Tuning a nanobody against a RelE/ParE family toxin

The target is a RelE/ParE family toxin from a type II toxin-antitoxin system in Chitinophagaceae, and the sequence used here may be just one domain of it.

Target sequence: MAYRLIILKAAADDTTEAYNYYEDIQPGLGDRFLAELLVRFNEISRHPQYYGFIDEQHIIRDVKLKSFPYLVVYEIESEAVVIYSVHCAYRNPDKRIRK

The starting design is a 126-residue nanobody with no well-defined place on the toxin: its modelled position is too uncertain to read contacts from.

Starting sequence: QVQLVESGGGLVQAGGSLRLSCAVSGRTRIIYASGWFRQAPGKEREFVATINTLPQPPLYADSVKGRFTISRDTAKNMVFLQMNSLKIEDTALYYCAVAVTYSDNGYGRESEYDYWGQGTQVTVSS

The predicted pose of the binder on its target:
């Protein structure tokens, strides 16, 4: 059974910004980004414990997109997964990326 | 510009079914939600159903729960409303709408939607 997803406003704003950025580069590229992001959201909702922690208290996790330099940052709460951000690795690179 | 064209309306006897379609074209921005609204003569337009692009459950007006199902085909840029067990009070002009602005309020209000179709008439007779 999949967890309920809670997508915070900041993560939705991140998604809009990334989508528009890729559409400005090439029509249809934003759609490819969004499709891959939705695959990751689906994976997180089904297997949220698969990806590792990025914080000292072992609460916050991230996962990379396959074809785009973006991270999905999230937390598992009880019966839900909270999506905090959809962050471009190159803008704040070492705070959110695992090597 | 985003353009919405509804189809599938018509005349149907009570207890029957119809499937409405909404073709979305001209998209240059992310769509956060796609919804159906309806307006009976002399009444305010009311919410029917919405489906979120992000993986959230669809929402339905209480009056249509269990009878109507909203769905989408992302590859074809289509949104659908399957209407079963139709009642005379379902008679209305049905509008497709899309939201390109993020909302925390669940997309059940028409003020959350940015682009609208011209509507397709559904008439349910006894």
């Amino acid at each position: 059974m999949a967890y309920r997803l809670i997508i915070l406003k900041a993560a939705a704003d991140d998604t809009t910004e990334a989508y528009n950025y890729y559409e400005d580069i090439q029509p249809g590229l934003g759609d490819r980004f969004l499709a891959e992001l939705l695959v990751r959201f689906n994976e997180i909702s089904r297997h949220p414990q698969y990806y590792g922690f990025i914080d000292e208290q072992h609460i916050i996790r991230d996962v990379k997109l396959k074809s785009f330099p973006y991270l999905v940052v999230y937390e598992i709460e009880s019966e839900a997964v909270v999506i905090y951000s959809v962050h471009c690795a190159y803008r704040n690179p070492d705070k959110r990326i695992r090597k | 510009q985003v353009q919405l064209v509804e189809s599938g309306g018509g005349l149907v006897q009570a207890g029957g079914s119809l499937r409405l379609s909404c073709a979305v074209s001209g998209r240059t921005r992310i769509i956060y939600a796609s919804g159906w609204f309806r307006q009976a003569p002399g009444k305010e337009r009311e919410f029917v159903a919405t489906i979120n692009t992000l993986p959230q459950p669809p929402l339905y007006a209480d009056s249509v729960k269990g009878r109507f199902t909203i769905s989408r085909d992302t590859a074809k840029n289509m949104v659908f409303l399957q209407m079963n067990s139709l009642k005379i009070e379902d008679t209305a002009l049905y509008y497709c709408a899309v939201a390109v602005t993020y909302s925390d309020n669940g997309y059940g209000r028409e003020s959350e939607y940015d682009y609208w179709g011209q509507g397709t008439q559904v008439t349910v007779s006894s």

Every structure and outcome here is a computed prediction, and none comes from a lab measurement. Residues are numbered sequentially along each chain, not by an antibody scheme. Each trial mutates the working design, the best nanobody so far, and is compared with it.

Problem: What do T28V in CDR1 and Y102E in CDR3 do together?

Solution: Predicted affinity decreases, and the starting design stays. One mutation trades a hydroxyl for a methyl, and the other trades an aromatic ring for a negative charge. Neither design settles on the target, so no contacts explain the loss.

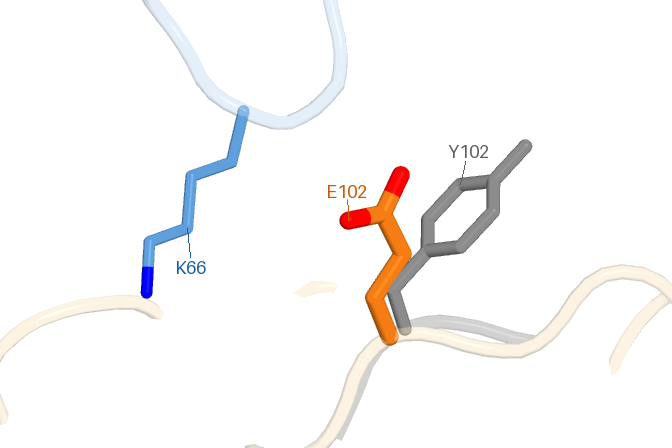
Y102E near target Lys66, with the old binder overlaid on the new pose, the old side chain in gray, the new one in orange and the target in blue. Each close-up shows one of several predicted models, with close polar atoms joined by dashes; the discussion ignores those that don't recur across predictions.

Problem: How does the pair R27K and Y32H, both in CDR1, fare?

Solution: Predicted affinity increases, and this becomes the working design. The nanobody now takes a defined position. Its Lys27 forms a salt bridge with target Asp31 and a hydrogen bond to target Tyr19, while its His32 grazes target Thr16. Pairing an amine with a carboxylate plausibly helps anchor the loop, though this trial cannot separate the two mutations.

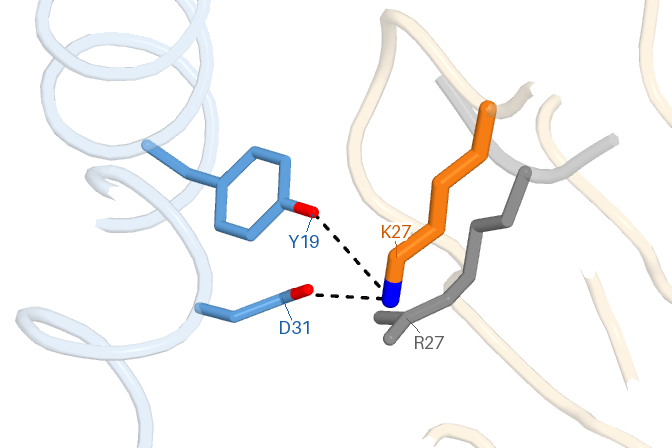
R27K with target Tyr19 and Asp31.

Problem: What happens when R29G removes a side chain from CDR1?

Solution: Predicted affinity decreases sharply. The nanobody's Arg29 only brushes target Tyr19 and Asn20, yet with glycine the design loses its defined position. So light a contact hardly explains the drop, although glycine's flexibility may loosen the loop.

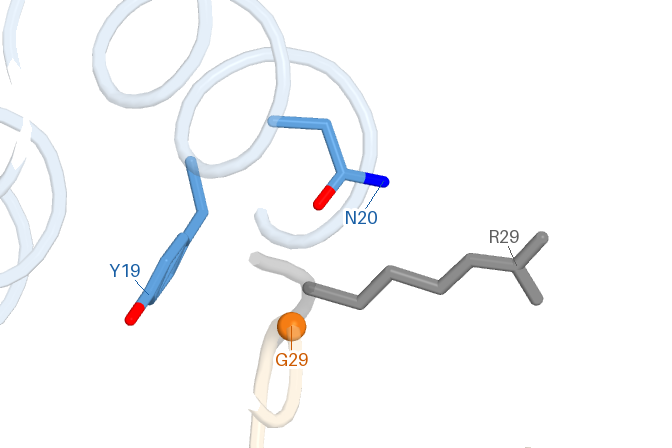
R29G with target Tyr19 and Asn20.

Problem: What comes of swapping one isomer for another in CDR1, with I30L?

Solution: The result is a decrease in predicted affinity. The nanobody's Ile30 rests against target Thr16 and Tyr19 on a helix, and its backbone hydrogen-bonds to target Asn20. With leucine the nanobody sits differently, and the residue merely skims target Ile6 and Leu8. Both side chains are hydrophobic, so isoleucine's branch close to the backbone probably matters to the fit.

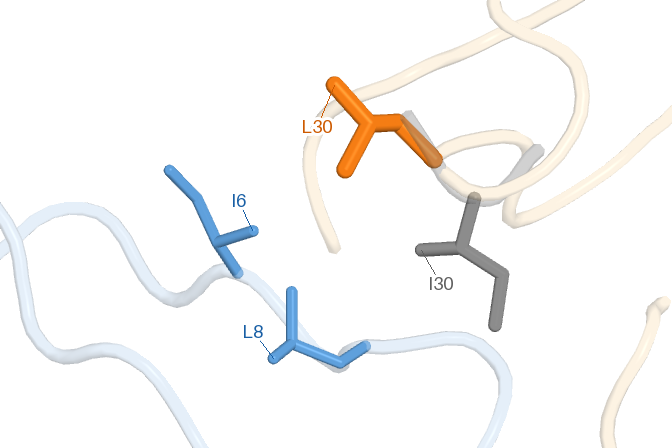
I30L with target Ile6 and Leu8, the old binder overlaid on the new pose.

Problem: What does reversing a CDR1 charge with R29D do?

Solution: Predicted affinity is essentially unchanged, and the working design keeps arginine. The nanobody shifts, exchanging Arg29's light touch on target Tyr19 and Asn20 for a hydrogen bond between the backbones of its Asp29 and target Lys9. Because the arrangement differs, this does not show that aspartate suits the spot arginine occupies.

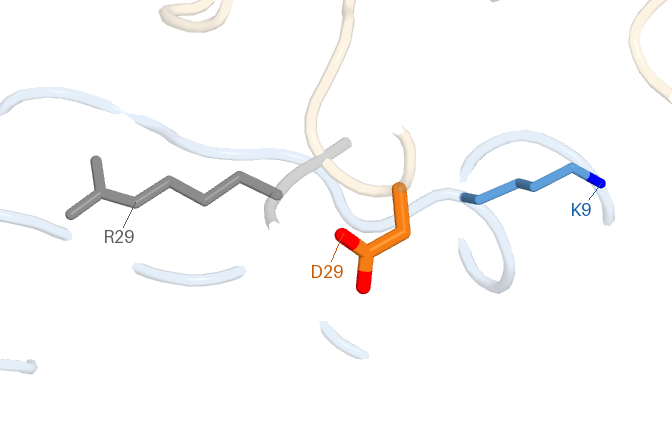
R29D with target Lys9, the old binder overlaid on the new pose.

Problem: How does I30L behave alongside K27R, also in CDR1?

Solution: Predicted affinity decreases as the nanobody changes position. Lys27's links to target Asp31 and Tyr19 disappear, and Arg27 finds no lasting partner. Leu30 again leaves target Thr16, Tyr19 and Asn20 for a faint touch on Ile6 and Leu8. I30L alone also loses ground, so arginine's share is unclear.

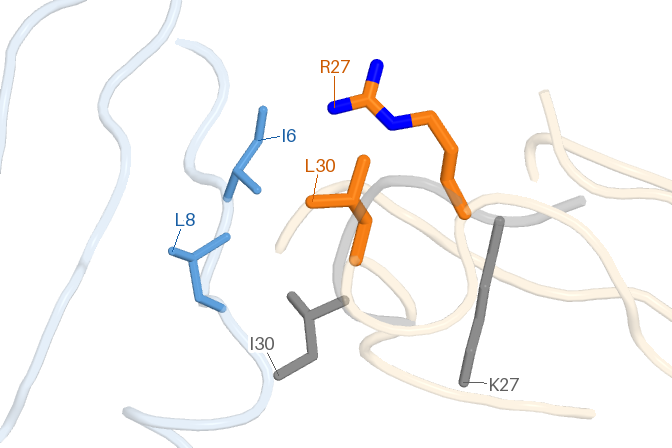
I30L, made together with K27R, beside target Ile6 and Leu8, the old binder overlaid on the new pose.

Problem: What is the effect of L54T in CDR2?

Solution: There is a large decrease in predicted affinity. The nanobody's Leu54 lies against target Ile7 and Ala12, where a strand meets a helix. With threonine, no reliable placement emerges. A shorter, polar side chain probably covers this nonpolar patch poorly.

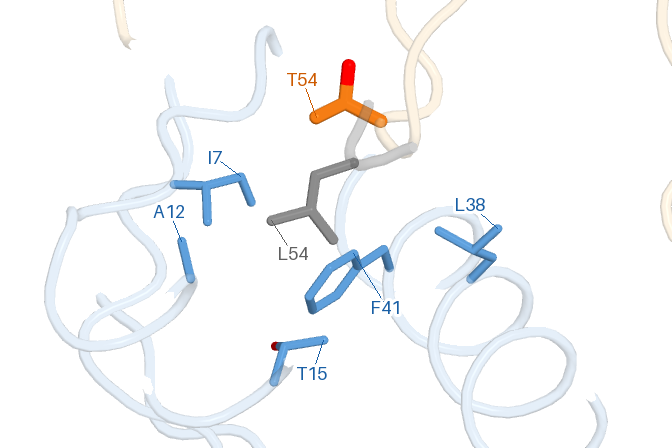
L54T with target Ile7, Ala12, Thr15, Leu38 and Phe41.

Problem: What if R29Y puts an aromatic ring into CDR1?

Solution: Predicted affinity decreases steeply. Arg29's slight contact with target Tyr19 and Asn20 gives way to a design with no settled position. The ring may be hard to accommodate here. Glycine and tyrosine both do badly while aspartate holds level in another arrangement, so neither size nor positive charge alone explains this position.

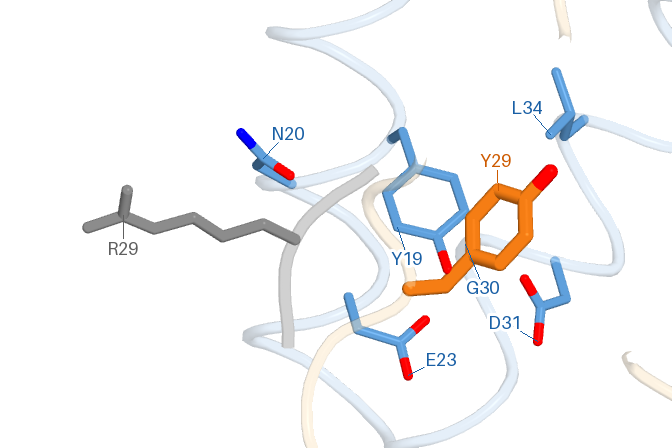
R29Y overlaid on the earlier pose, near target Tyr19, Asn20, Glu23 and Asp31.

Problem: What does lengthening a CDR3 side chain with D104E do?

Solution: Predicted affinity increases, and the mutation joins the working design. The nanobody's Asp104 has no consistent partner, whereas Glu104 lies against target Lys9. The extra methylene likely supplies the reach, and a negative charge suits a lysine neighbor, although the modelled contact is packing and not a salt bridge. In CDR1, Arg29 also settles against target Asn20.

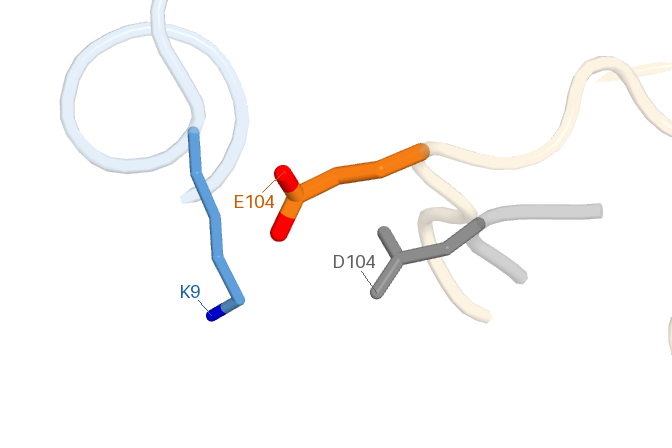
D104E with target Lys9.

Problem: How does Y102L in CDR3 compare?

Solution: It brings a large decrease in predicted affinity. The nanobody's Tyr102 packs against target Lys9 and Ala12, and with leucine the placement becomes uncertain. A broad, flat ring can cover both lysine's hydrocarbon stem and alanine's methyl, which leucine apparently cannot match.

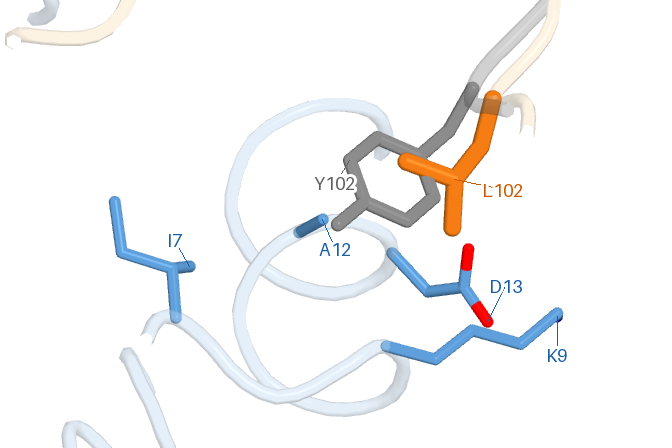
Y102L overlaid on the earlier pose, with target Ile7, Lys9, Ala12 and Asp13.

Problem: What follows from K27T in CDR1?

Solution: Predicted affinity decreases sharply. The nanobody's Lys27 makes the salt bridge to target Asp31, and the threonine variant has no dependable position. Threonine is short and neutral, so it cannot form that bridge, which supports reading the pair as an anchor.

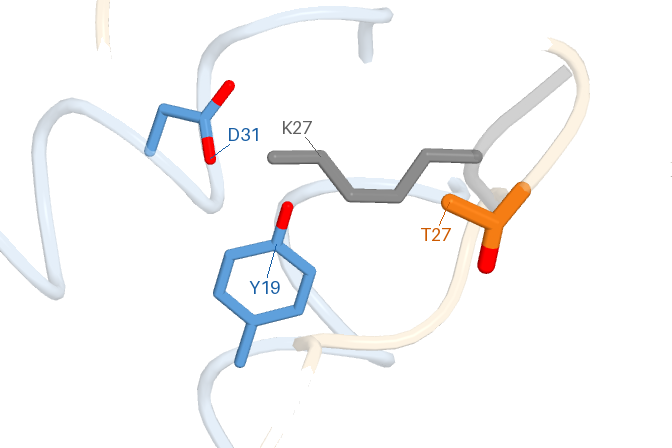
K27T overlaid on the earlier pose, with target Tyr19 and Asp31.

Problem: What about L54I in CDR2 combined with E104M in CDR3?

Solution: Together they cause a steep decrease in predicted affinity. Leu54's packing on target Ile7 and Ala12 and Glu104's on target Lys9 both vanish as the placement becomes uncertain. Isoleucine changes the branching and methionine removes the charge, and either could be responsible.

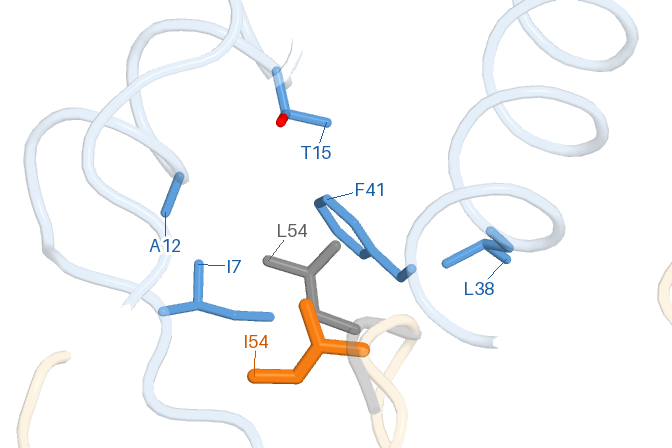
L54I overlaid on the earlier pose, with target Ile7, Ala12, Thr15, Leu38 and Phe41.

Problem: What does trimming a CDR3 side chain with R109A do?

Solution: Predicted affinity stays about level, and the mutation is not kept. Neither arginine nor alanine at this nanobody position has a persistent contact with the target, so the long, charged side chain seems to add little to the interface.

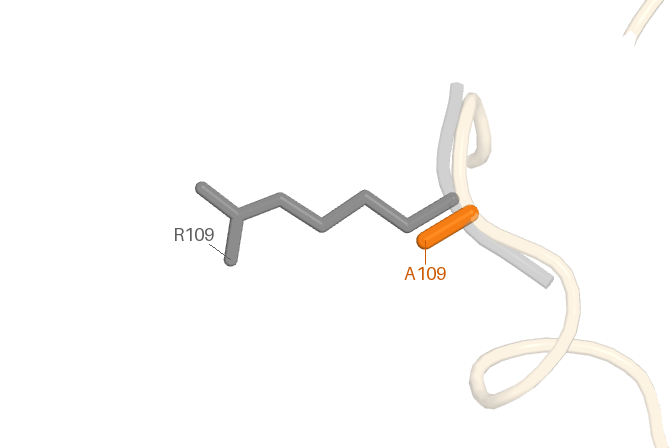
R109A, with no target residue close enough to be drawn.

Problem: How do T28N and H32Y, both in CDR1, work out?

Solution: Predicted affinity decreases despite several new contacts. The nanobody's Thr28 grazes target Asn20 and Glu23, while Asn28 grazes only Asn20. His32 by now hydrogen-bonds to target Thr16, and Tyr32 keeps that bond and adds one to the backbone of target Ala12. The nanobody's Gln56 and Tyr102 gain hydrogen bonds to the backbones of target Leu5 and Ile7, respectively, and its Leu54 meets target Phe41.

In exchange, the nanobody's Arg29, Thr53 and Leu54 lose their packing on target Asn20, Leu34 and Ala12, in that order. That packing may be worth more than the new bonds, but neither mutation can be singled out.

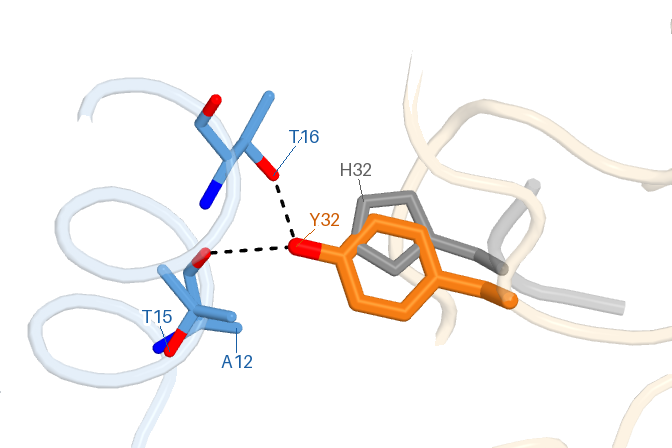
H32Y with target Ala12, Thr15 and Thr16.

Problem: What happens with L54P in CDR2?

Solution: Predicted affinity decreases by a wide margin. Leu54's contact with target Ile7 and Ala12 is lost, along with any defined position for the nanobody. Proline has less reach and constrains the backbone. Taken with the threonine and isoleucine variants, this suggests the patch favors leucine's particular length and shape.

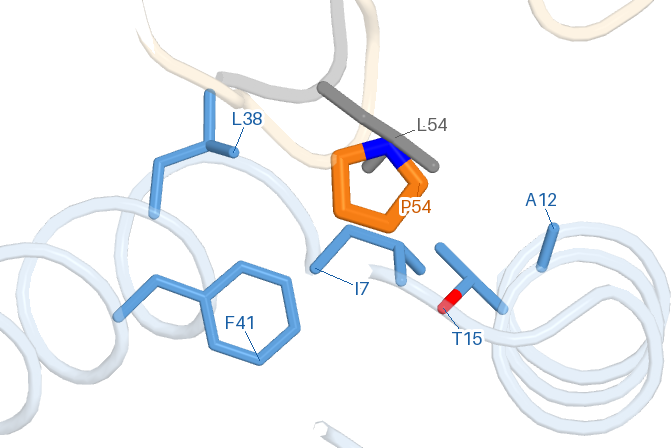
L54P with target Ile7, Ala12, Thr15, Leu38 and Phe41.

Problem: What do T53A in CDR2 and Y102G in CDR3 do as a pair?

Solution: The decrease in predicted affinity is large. Thr53 rests on target Leu34, whereas Ala53 only skims target Leu38. Gly102 retains nothing of tyrosine's hold on target Lys9 and Ala12, and the nanobody's Glu104 also comes away from Lys9. Losing the ring is a likely contributor, given Y102L, but T53A may add to the cost.

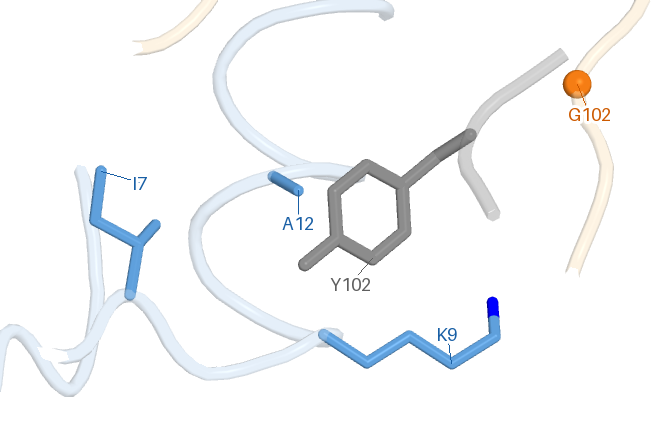
Y102G with target Ile7, Lys9 and Ala12.

Problem: What is the effect of V100L in CDR3?

Solution: Predicted affinity increases, and Leu100 enters the working design. Neither valine nor leucine here makes regular contact with the target, so the contacts do not explain the gain. The larger side chain might support the loop that carries the nanobody's Tyr102 and Glu104.

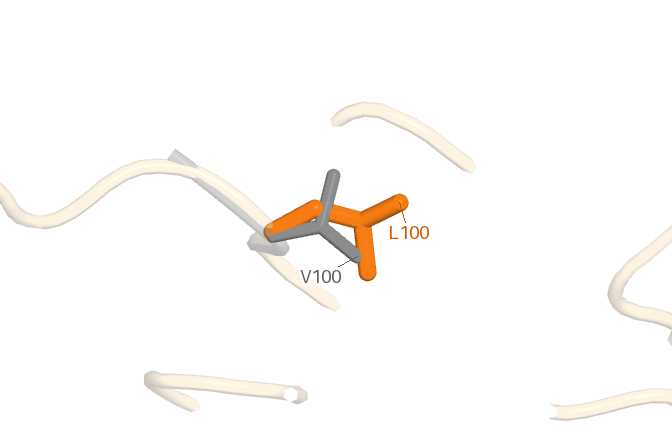
V100L, with no target residue close enough to be drawn.

Problem: How does Y107I, further along CDR3, fare?

Solution: Predicted affinity decreases. Neither the nanobody's Tyr107 nor its replacement engages the target consistently, so the interface offers no direct reason. The ring may help hold the loop's shape in a way isoleucine does not.

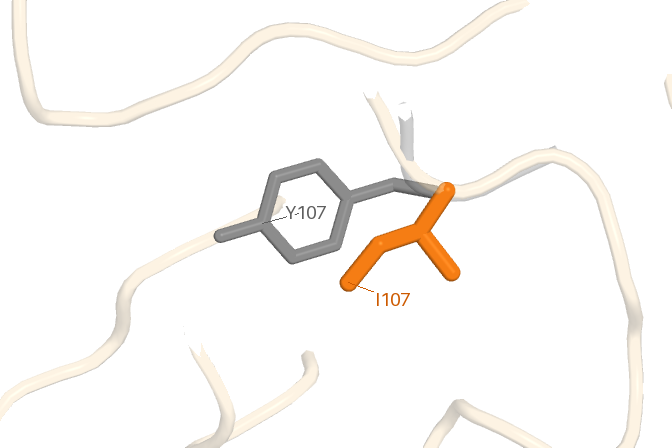
Y107I, with no target residue close enough to be drawn.

Problem: What if Y107I in CDR3 is paired with K27R in CDR1?

Solution: This pair also decreases predicted affinity. The nanobody sits differently, Lys27's salt bridge to target Asp31 is gone, and neither Arg27 nor Ile107 has a lasting partner. Y107I is unfavorable by itself, so the loss cannot be pinned on arginine. Still, no design with Arg27 shows the bridge, suggesting that its bulkier charged tip fits less well than lysine's amine.

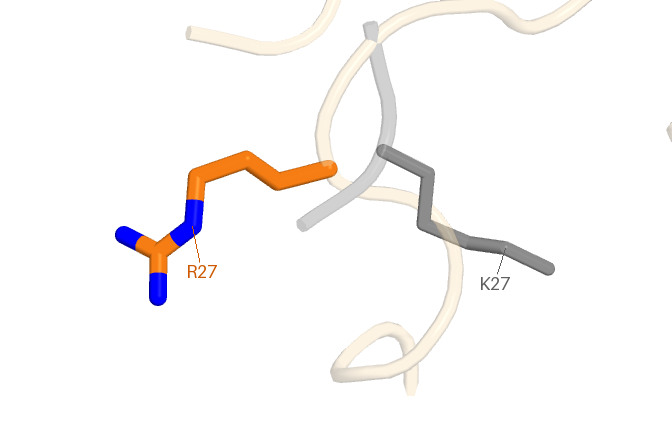
K27R, the old binder overlaid on the new pose, with no target residue close enough to be drawn.

The best design overall carries R27K, Y32H, V100L and D104E. Its predicted affinity is far higher than the starting design's, and its interface is modelled with confidence.

Final sequence: QVQLVESGGGLVQAGGSLRLSCAVSGKTRIIHASGWFRQAPGKEREFVATINTLPQPPLYADSVKGRFTISRDTAKNMVFLQMNSLKIEDTALYYCAVALTYSENGYGRESEYDYWGQGTQVTVSS

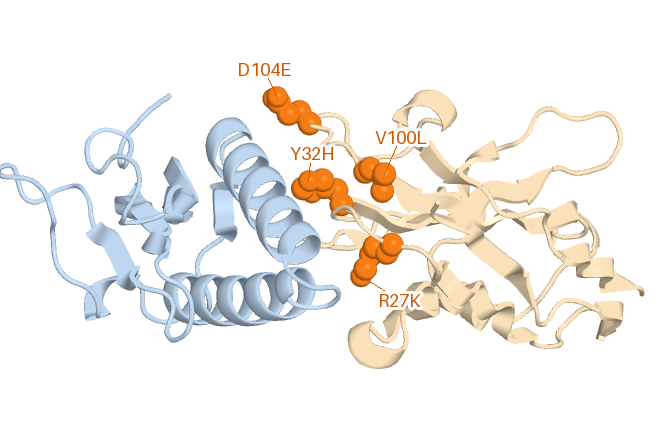
The final complex, with the target in pale blue, the binder in pale orange and the side chains that differ from the start as orange spheres.

The predictions favor a binder that covers this toxin's helical face and the neighboring strand with all three loops. In CDR1, they favor lysine at 27 to pair with target Asp31, and isoleucine at 30 to pack on target Thr16 and Tyr19 while its backbone bonds to Asn20. The binder's Arg29 rests on that same Asn20, and its His32 hydrogen-bonds to target Thr16.

CDR2 covers the nonpolar surface. Leucine is the preferred residue at 54, against target Ile7 and Ala12. Beside it, the binder's Thr53 meets target Leu34, and its Pro55, never mutated here, packs on target Leu5, Ile7, Leu38 and Phe41. In CDR3, the predictions favor a tyrosine ring at 102 over target Lys9 and Ala12, and a glutamate at 104 long enough to reach Lys9. Leu100 and Tyr107 are preferred too, though neither has a steady contact.

The predictions argue against threonine at binder position 27, glycine or tyrosine at 29, threonine or proline at 54, and giving up the ring at 102. Even swaps that look conservative deserve caution, as I30L shows, and extra hydrogen bonds need not raise predicted affinity when they come at the expense of packing.